Scientist: The target is a DUF1642 domain-containing protein from Enterobacterales, or possibly one domain of it: MIDKENIVDGIIITHEDNPNKKLIFNFYSWVEVLKAIIVKYANKSESEAEYLVLNHPAVYGYKNSYMSVALLGHESEYDWAMLMAYGHEYWEKGVPAYEPEGFDEWLEQYKKEHNLARFIFE

The starting binder is a nanobody, numbered sequentially like the target: QVQLQESGGGLVEAGGSLRLSCLGSGLDFSSTRMGWFRQAPGKEREFVASISFNGARTNYADSVKGRFTISRDNAKNTVYLQMSSLKPEDTAVYYCAGLNVYLELVWGQGTQVTVSS

Modelled complex:
């Protein structure tokens, strides 16, 4: 299990080919969003959602490079949350492949209420 | 073990179209987020497009939005980039990339796209 003190916002990652180009990876915020999605859309308890997220390779074994985080920032947290909750090919198991109606509005409100940060590209 | 092989690059006139393919081996596409990046001479590698595990969500760089379309066929372990309305500024080596469950990018070797005016 990952040491929770290493799950933090504000991780600065420098572009592999340009030292003047950086992004900010808000890892804590990403983890908290995934847990919230699993609770609301996968009908798991908060403790089970935490277990599923913290024991996923993307969290305990994460590799942080500029390009990988840039790609992650263009992806939906819903997809990662459903992968963590239900496993590979979750859409083949009756789990919706697309975000449910109202997902974006709910997520934006959740982030505001809990002061969760976005990825920042510079 | 894991390999990504791009194909479909070449020389094309401005305004033309080209379709890139990326074939994966040793990789389960249904658990891999796929994307395209490009690198022009003397420039940094930049994001072009990405597609989710199931193909439900696609994302594009502003410079290619409306002109390029990413798609995937998981049964064939293949990702495509359909490029249209090509401009000389699109000239670059195009790289296929896959994001594994450890958030690590796996890269293909690249395919050259050259757009002449």
């Amino acid at each position: 299990m990952i040491d929770k003190e290493n799950i933090v916002d504000g991780i600065i990652i420098t572009h592999e080919d340009n030292p003047n180009k950086k992004l900010i990876f808000n890892f804590y915020s990403w983890v908290e969003v995934l847990k919230a999605i699993i609770v609301k859309y996968a009908n798991k308890s908060e403790s089970e959602a935490e277990y599923l997220v913290l024991n996923h390779p993307a969290v305990y074994g994460y590799k942080n490079s500029y390009m990988s985080v840039a790609l992650l920032g263009h992806e939906s947290e819903y997809d990662w949350a459903m992968l963590m909750a239900y496993g590979h090919e979750y859409w083949e198991k009756g789990v919706p492949a697309y975000e449910p109606e109202g997902f974006d509005e709910w997520l934006e409100q959740y982030k505001k209420e809990h002061n969760l940060a976005r990825f920042i590209f510079e | 073990q894991v390999q990504l092989q791009e194909s479909g690059g070449g020389l094309v006139e401005a305004g033309g179209s080209l379709r890139l393919s990326c074939l994966g081996s040793g990789l389960d596409f249904s658990s891999t987020r796929m994307g395209w990046f490009r690198q022009a001479p003397g420039k940094e590698r930049e994001f072009v497009a990405s597609i989710s595990f199931n193909g439900a969500r696609t994302n594009y760089a502003d410079s290619v939005k409306g002109r390029f379309t990413i798609s995937r066929d998981n049964a064939k372990n293949t990702v495509y980039l359909q490029m249209s309305s090509l401009k000389p500024e699109d000239t670059a080596v195009y790289y296929c990339a896959g994001l594994n469950v450890y958030l690590e990018l796996v890269w293909g070797q690249g395919t050259q796209v050259t757009v002449s005016s």

How does it sit?

Colleague: Everything I describe, structures and binding outcomes alike, comes from computation rather than experiment. The binder's CDR3 lies along the target's P57 to L72 stretch, CDR2 meets the region from H74 to E99, and CDR1 reaches H88 and E89. Framework residues cover the target's M67, L71 and H74, while binder E44 forms a salt bridge with target K21.

Scientist: Take the binder edit L105->F, in CDR3. The leucine rests against the target's M67 and S68. What happens?

Colleague: Predicted affinity decreases, and the mutant cannot be placed with confidence. A rigid ring may fit here less easily than leucine. The starting design remains the running best.

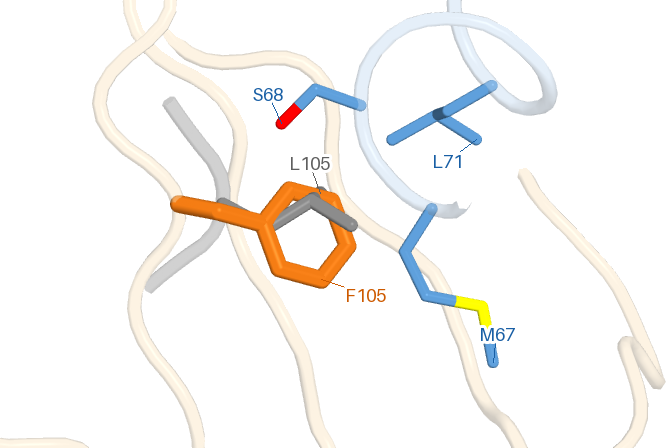
L105->F beside target M67, S68 and L71, with the old side chain gray, the new one orange and target residues blue. Throughout, dashed lines are the polar contacts of just the one model drawn; the text counts only contacts that most of the models share.

Scientist: What about L99->R, also in CDR3, where leucine touches target S68?

Colleague: It underperforms in silico, so L99 stays. There is no reliable pose to inspect, but burying a long, charged side chain without a partner would plausibly be costly.

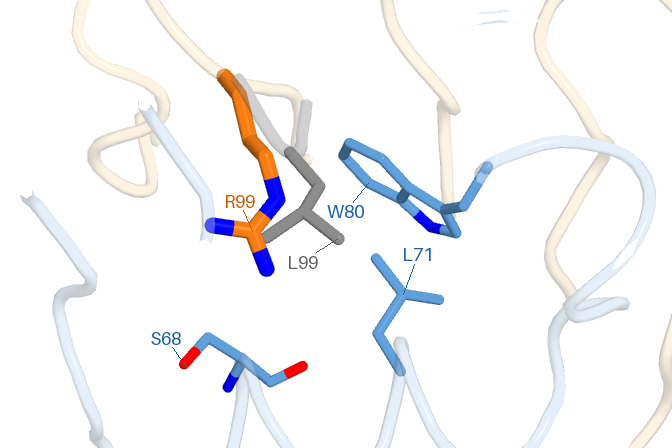
L99->R, laid onto the earlier design's pose, near target S68, L71 and W80.

Scientist: CDR3's V101 contacts target P57 and makes a backbone hydrogen bond with A58. How does V101->L do?

Colleague: Computed binding is about the same, and valine stays. Leucine loses the P57 contact but keeps the backbone bond, which may matter more than the side chain's exact shape.

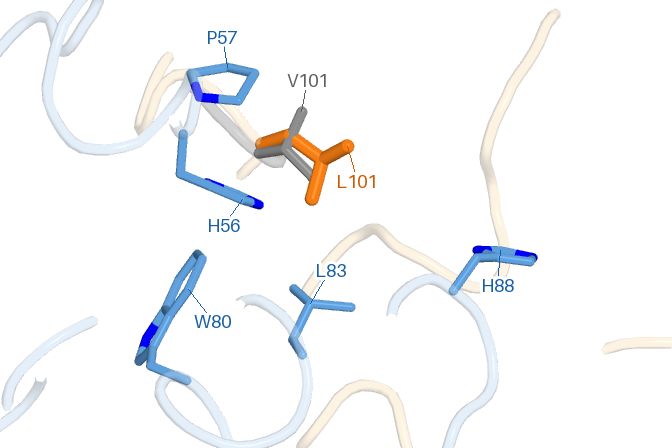
V101->L near target H56, P57, W80, L83 and H88.

Scientist: And L103->I? That CDR3 leucine sits among the target's A58, Y62, L72 and W80.

Colleague: Predicted affinity hardly moves, so the edit is not kept. Isoleucine trades Y62 for S68 and retains the other neighbors. This largely hydrophobic pocket seems to accept either isomer.

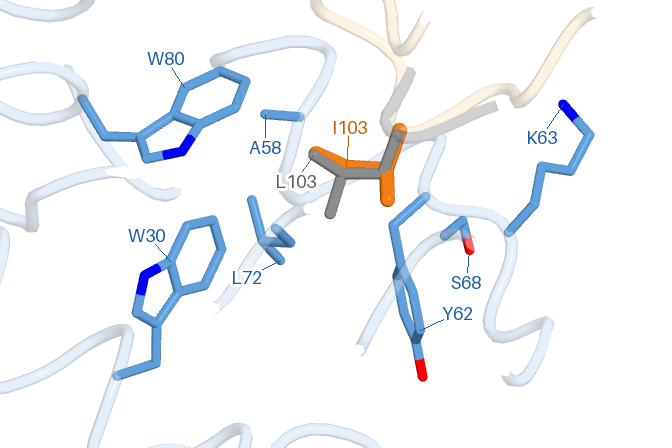
L103->I among target A58, Y62, S68, L72 and W80.

Scientist: Suppose R57->K and L105->Y come together. R57, in CDR2, touches target S76 and pairs with E99, while L105 lies on M67 and S68.

Colleague: That mutant is far less likely to bind, by the model, and neither edit is kept. Its pose is too uncertain to read. Tyrosine may repeat phenylalanine's trouble at 105, and lysine may reach target E99 less well, but the effects cannot be separated.

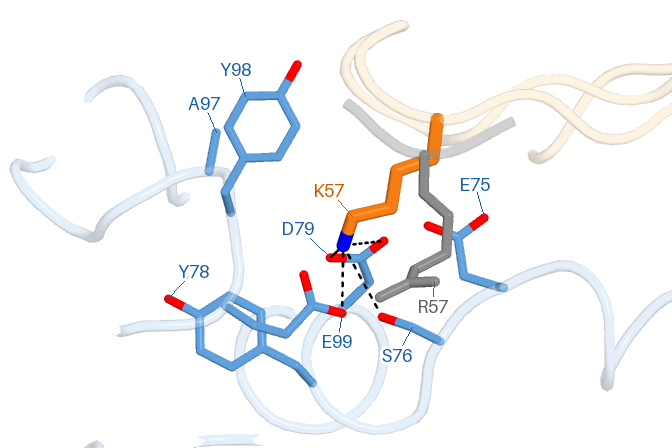
R57->K near target E75, S76, D79 and E99.

Scientist: In CDR1, R33 forms a salt bridge with target E75 and leans on W80. What does R33->V give?

Colleague: Computed binding goes up, making this the running best. Valine nestles against target L71 and E75, and the backbone of binder F53 gains a hydrogen bond to E75. A compact hydrophobic group probably suits this spot better than a bulky charge, even at the price of a salt bridge.

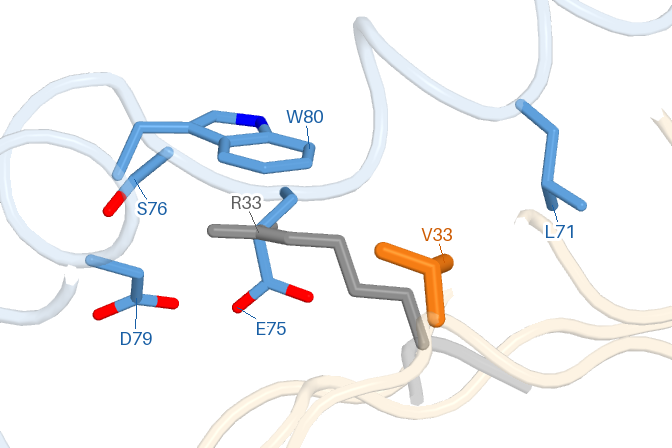
R33->V near target L71, E75 and W80.

Scientist: Next is N59->D, in CDR2. The asparagine touches target H74 and hydrogen bonds to its backbone.

Colleague: The prediction is essentially unchanged, and N59 stays. Aspartate also touches H74 and hydrogen bonds with it, so one small polar group apparently substitutes for another.

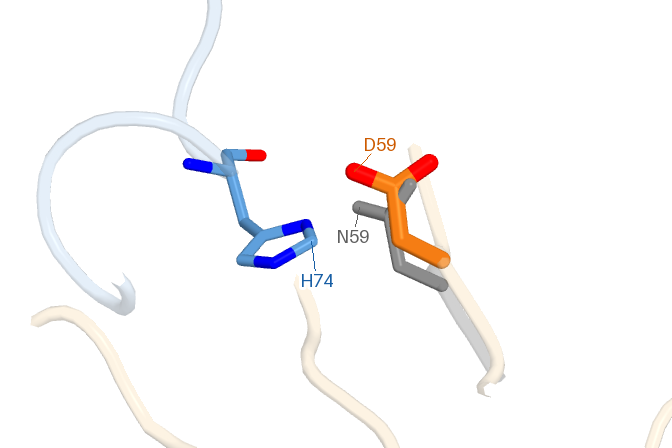
N59->D beside target H74.

Scientist: What about F53->I? This CDR2 ring contacts the target's E75, D79, W80, L83 and W91, besides that backbone bond.

Colleague: Predicted affinity decreases, so phenylalanine stays. Isoleucine reaches only W91, and binder S30 loses its own contact with that residue. Hydrophobicity alone seems insufficient where a broad ring can span the surface.

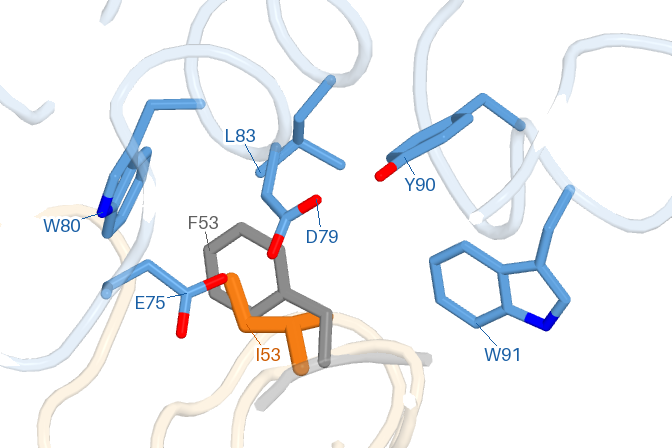
F53->I near target D79, W80, L83, Y90 and W91.

Scientist: CDR1's S30 hydrogen bonds to target E89 and touches W91. How does S30->Y compare?

Colleague: It performs much like the running best in silico and is set aside. Tyrosine lies against both residues without the hydrogen bond, so its larger surface may offset the loss.

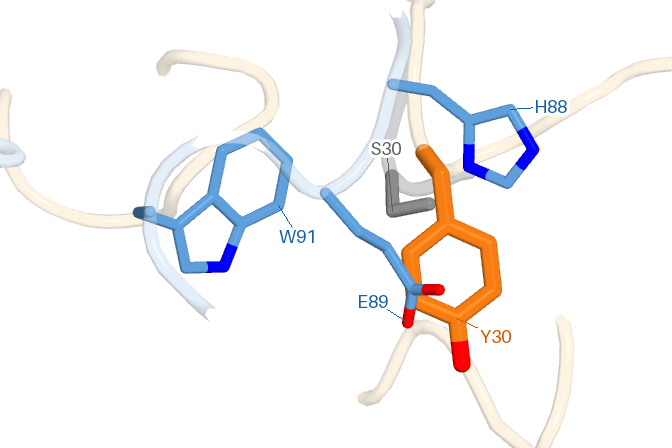
S30->Y near target H88, E89 and W91.

Scientist: Now S31->D with Y102->S. S31, in CDR1, only grazes target H88, and Y102, in CDR3, lies against P57 and G61.

Colleague: Computed binding stays level, and neither is carried forward. Aspartate hydrogen bonds to H88, while serine largely withdraws from P57 and G61. A gain and a loss could cancel, or both could be minor.

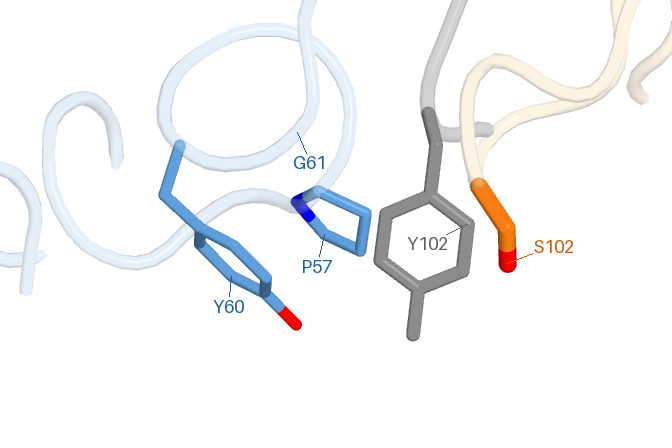
Y102->S near target P57, Y60 and G61.

Scientist: Does A56->Y change anything? The alanine, in CDR2, touches target Y98.

Colleague: Predicted affinity holds steady, so alanine remains. Tyrosine finds no partner beyond Y98, which suggests its extra bulk goes mostly unused.

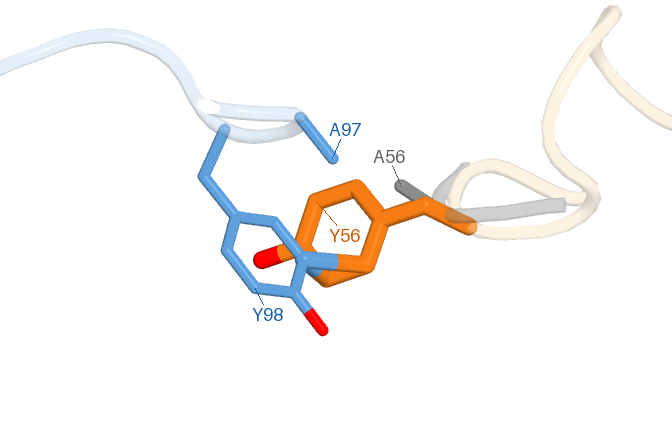
A56->Y beside target A97 and Y98.

Scientist: And S30->E, replacing the serine that bonds to target E89 and touches W91?

Colleague: The mutant is about as likely to bind, by the model, and is not adopted. Glutamate puts a negative charge near E89, while binder N54 gains a hydrogen bond to target D79. That may compensate, or the position may simply be forgiving.

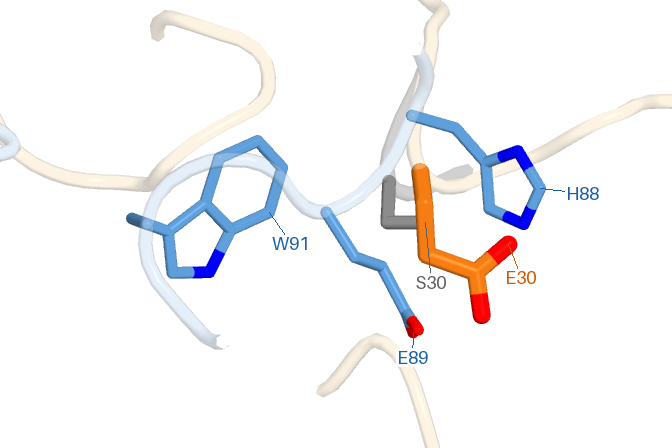
S30->E near target H88, E89 and W91.

Scientist: Consider S52->N with Y102->N. S52, in CDR2, scarcely reaches target E75 and D79, while Y102 rests on P57 and G61.

Colleague: Computed binding goes up sharply, and both edits enter the running best. N52 hydrogen bonds to target D79. N102 keeps the P57 contact and makes a backbone hydrogen bond with K63, and binder L103 now reaches target W30, although F53 lets go of E75. An amide is a natural partner for aspartate, and CDR3 may seat better, but neither edit can be credited alone.

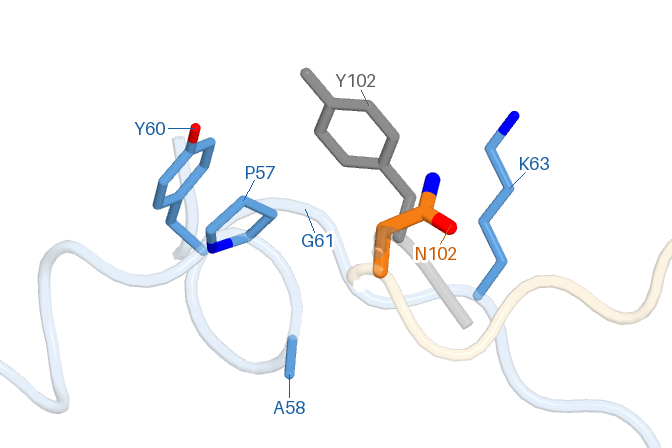
Y102->N near target P57, G61 and K63.

Scientist: With N52 bonded to target D79, what does N52->K do?

Colleague: Predicted affinity decreases steeply, with no dependable pose, so N52 stays. Lysine complements the nearby acids in charge, but it may be too long for a space that accommodates serine or asparagine.

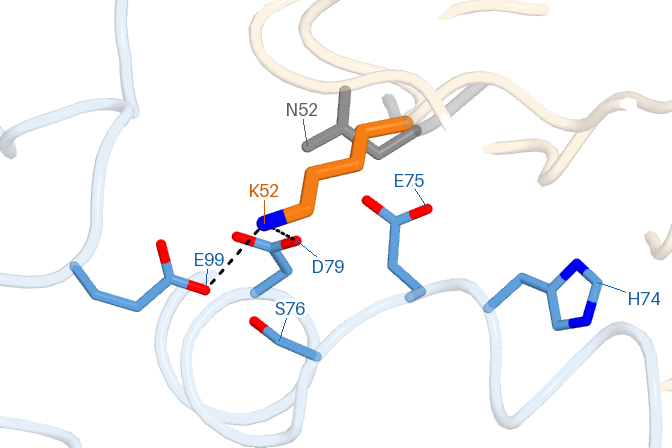
N52->K near target E75, S76 and D79.

Scientist: How about L99->P? The leucine now contacts target S68 and L72.

Colleague: It underperforms badly in silico and is dropped. Proline merely brushes target L71, while binder F37 loses M67 and V101 loses P57. Its ring probably distorts the base of CDR3 as well as removing leucine's packing.

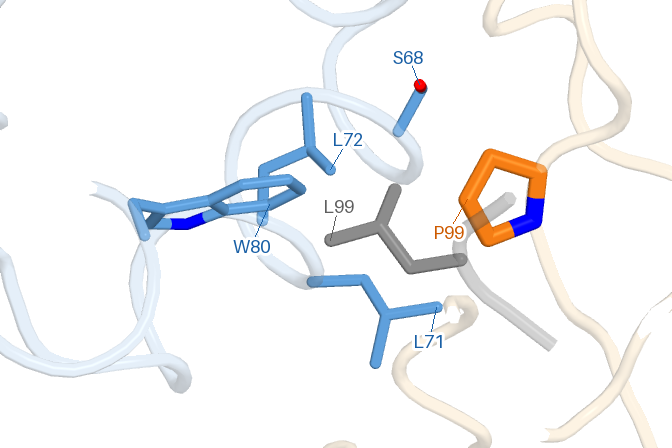
L99->P near target S68, L71, L72 and W80.

Scientist: Then F53->R with V101->L. F53 spans target D79, W80, L83, Y90 and W91, and V101 touches P57 and bonds to A58's backbone.

Colleague: Computed binding goes down, and both are discarded. Arginine forms a salt bridge with D79 and keeps W80 and W91, but loses L83 and Y90. Leucine retains the backbone bond and touches target H56. Since V101->L alone was neutral on an earlier design, losing the ring is the likelier cause.

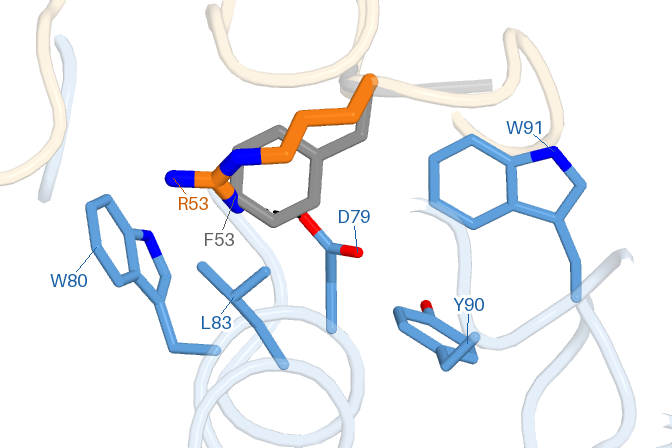
F53->R near target D79, W80, L83, Y90 and W91.

Scientist: CDR3's N100 makes only glancing contact with target W80. What comes of N100->L?

Colleague: This mutant outperforms the running best in silico and replaces it. Leucine is just as marginal to W80, so its own contacts don't explain the gain. Binder L99 now packs against W80, and E44 against target N18, hinting at an indirect effect on how the binder settles.

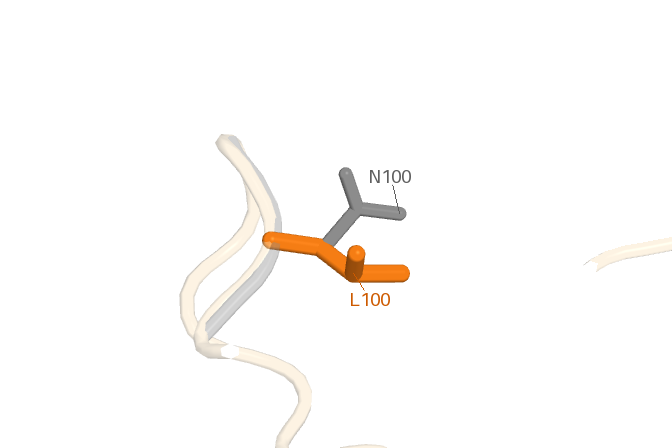
N100->L, with no target residue close enough to be drawn.

Scientist: What of R57->Y with L103->W? R57 pairs with target E99. L103 contacts W30, A58, Y62, L72 and W80, with a backbone hydrogen bond to S68.

Colleague: The pair is much less likely to bind, by the model, so neither stays. Tyrosine touches target Y98 and E99 and bonds to E99's backbone, but the salt bridge is gone. Tryptophan additionally reaches target F25 and F119, yet the S68 bond disappears and binder L99 loses W80. An overfilled pocket, the lost charge pair or both could be responsible.

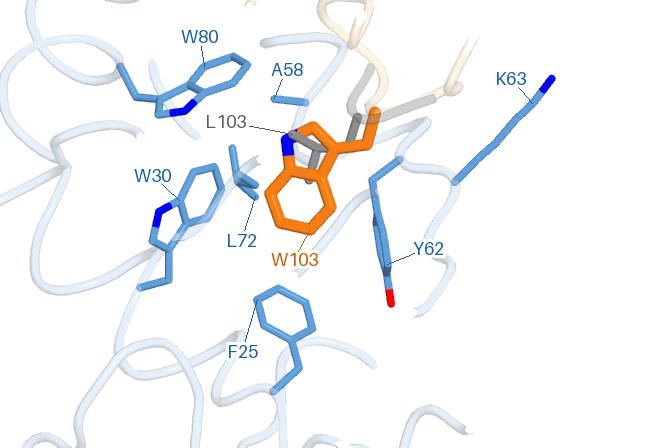
L103->W among target F25, W30, A58, Y62, L72 and W80.

Scientist: And D28->E with L99->P? D28, in CDR1, hydrogen bonds to target H88, while L99 contacts S68, L72 and W80.

Colleague: Predicted affinity decreases greatly, and the running best is unchanged. Glutamate hardly reaches H88, and proline again only skims L71. Proline's earlier showing could account for the drop, leaving the effect of D28->E unclear.

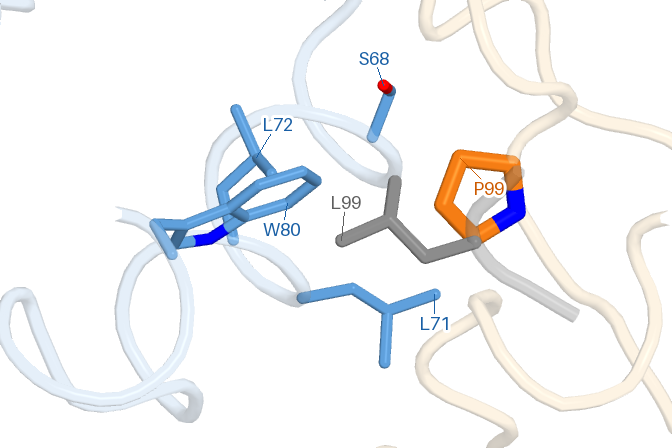
L99->P, from the mutant also carrying D28->E, near target S68, L71, L72 and W80.

Scientist: Which design comes out best overall?

Colleague: The one carrying R33->V, S52->N, N100->L and Y102->N. Its computed binding is far above the start's, and its interface is confidently predicted. Its sequence is: QVQLQESGGGLVEAGGSLRLSCLGSGLDFSSTVMGWFRQAPGKEREFVASINFNGARTNYADSVKGRFTISRDNAKNTVYLQMSSLKPEDTAVYYCAGLLVNLELVWGQGTQVTVSS

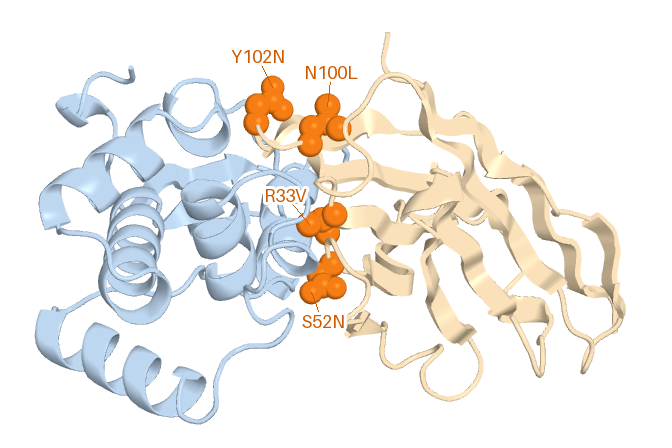
The final complex, with the target pale blue, the binder pale orange and side chains that differ from the start as orange spheres.

Scientist: So what does this target want from a binder?

Colleague: The predictions favor well-fitted hydrophobic groups around the target's M67, L71, L72 and W80: valine at binder position 33, leucine at 99 and 105, and leucine or isoleucine at 103. They favor phenylalanine at 53, spanning target W80, L83, Y90 and W91, and leucine at 100, probably for indirect reasons.

Among polar groups, they favor asparagines at binder 52 and 102 as a pair, the first bonding to target D79. The best design also keeps CDR3's backbone bonds to target A58 and K63, and the salt bridge from binder R57 to target E99, though R57 is never changed alone. Binder positions 30, 56, 59 and 101 tolerate the substitutions tried.

The predictions argue against proline or arginine at binder 99, aromatic rings at 105, lysine at 52 and giving up the ring at 53. On this surface, a possible salt bridge or a longer list of neighbors seems to count for less than a side chain that fits.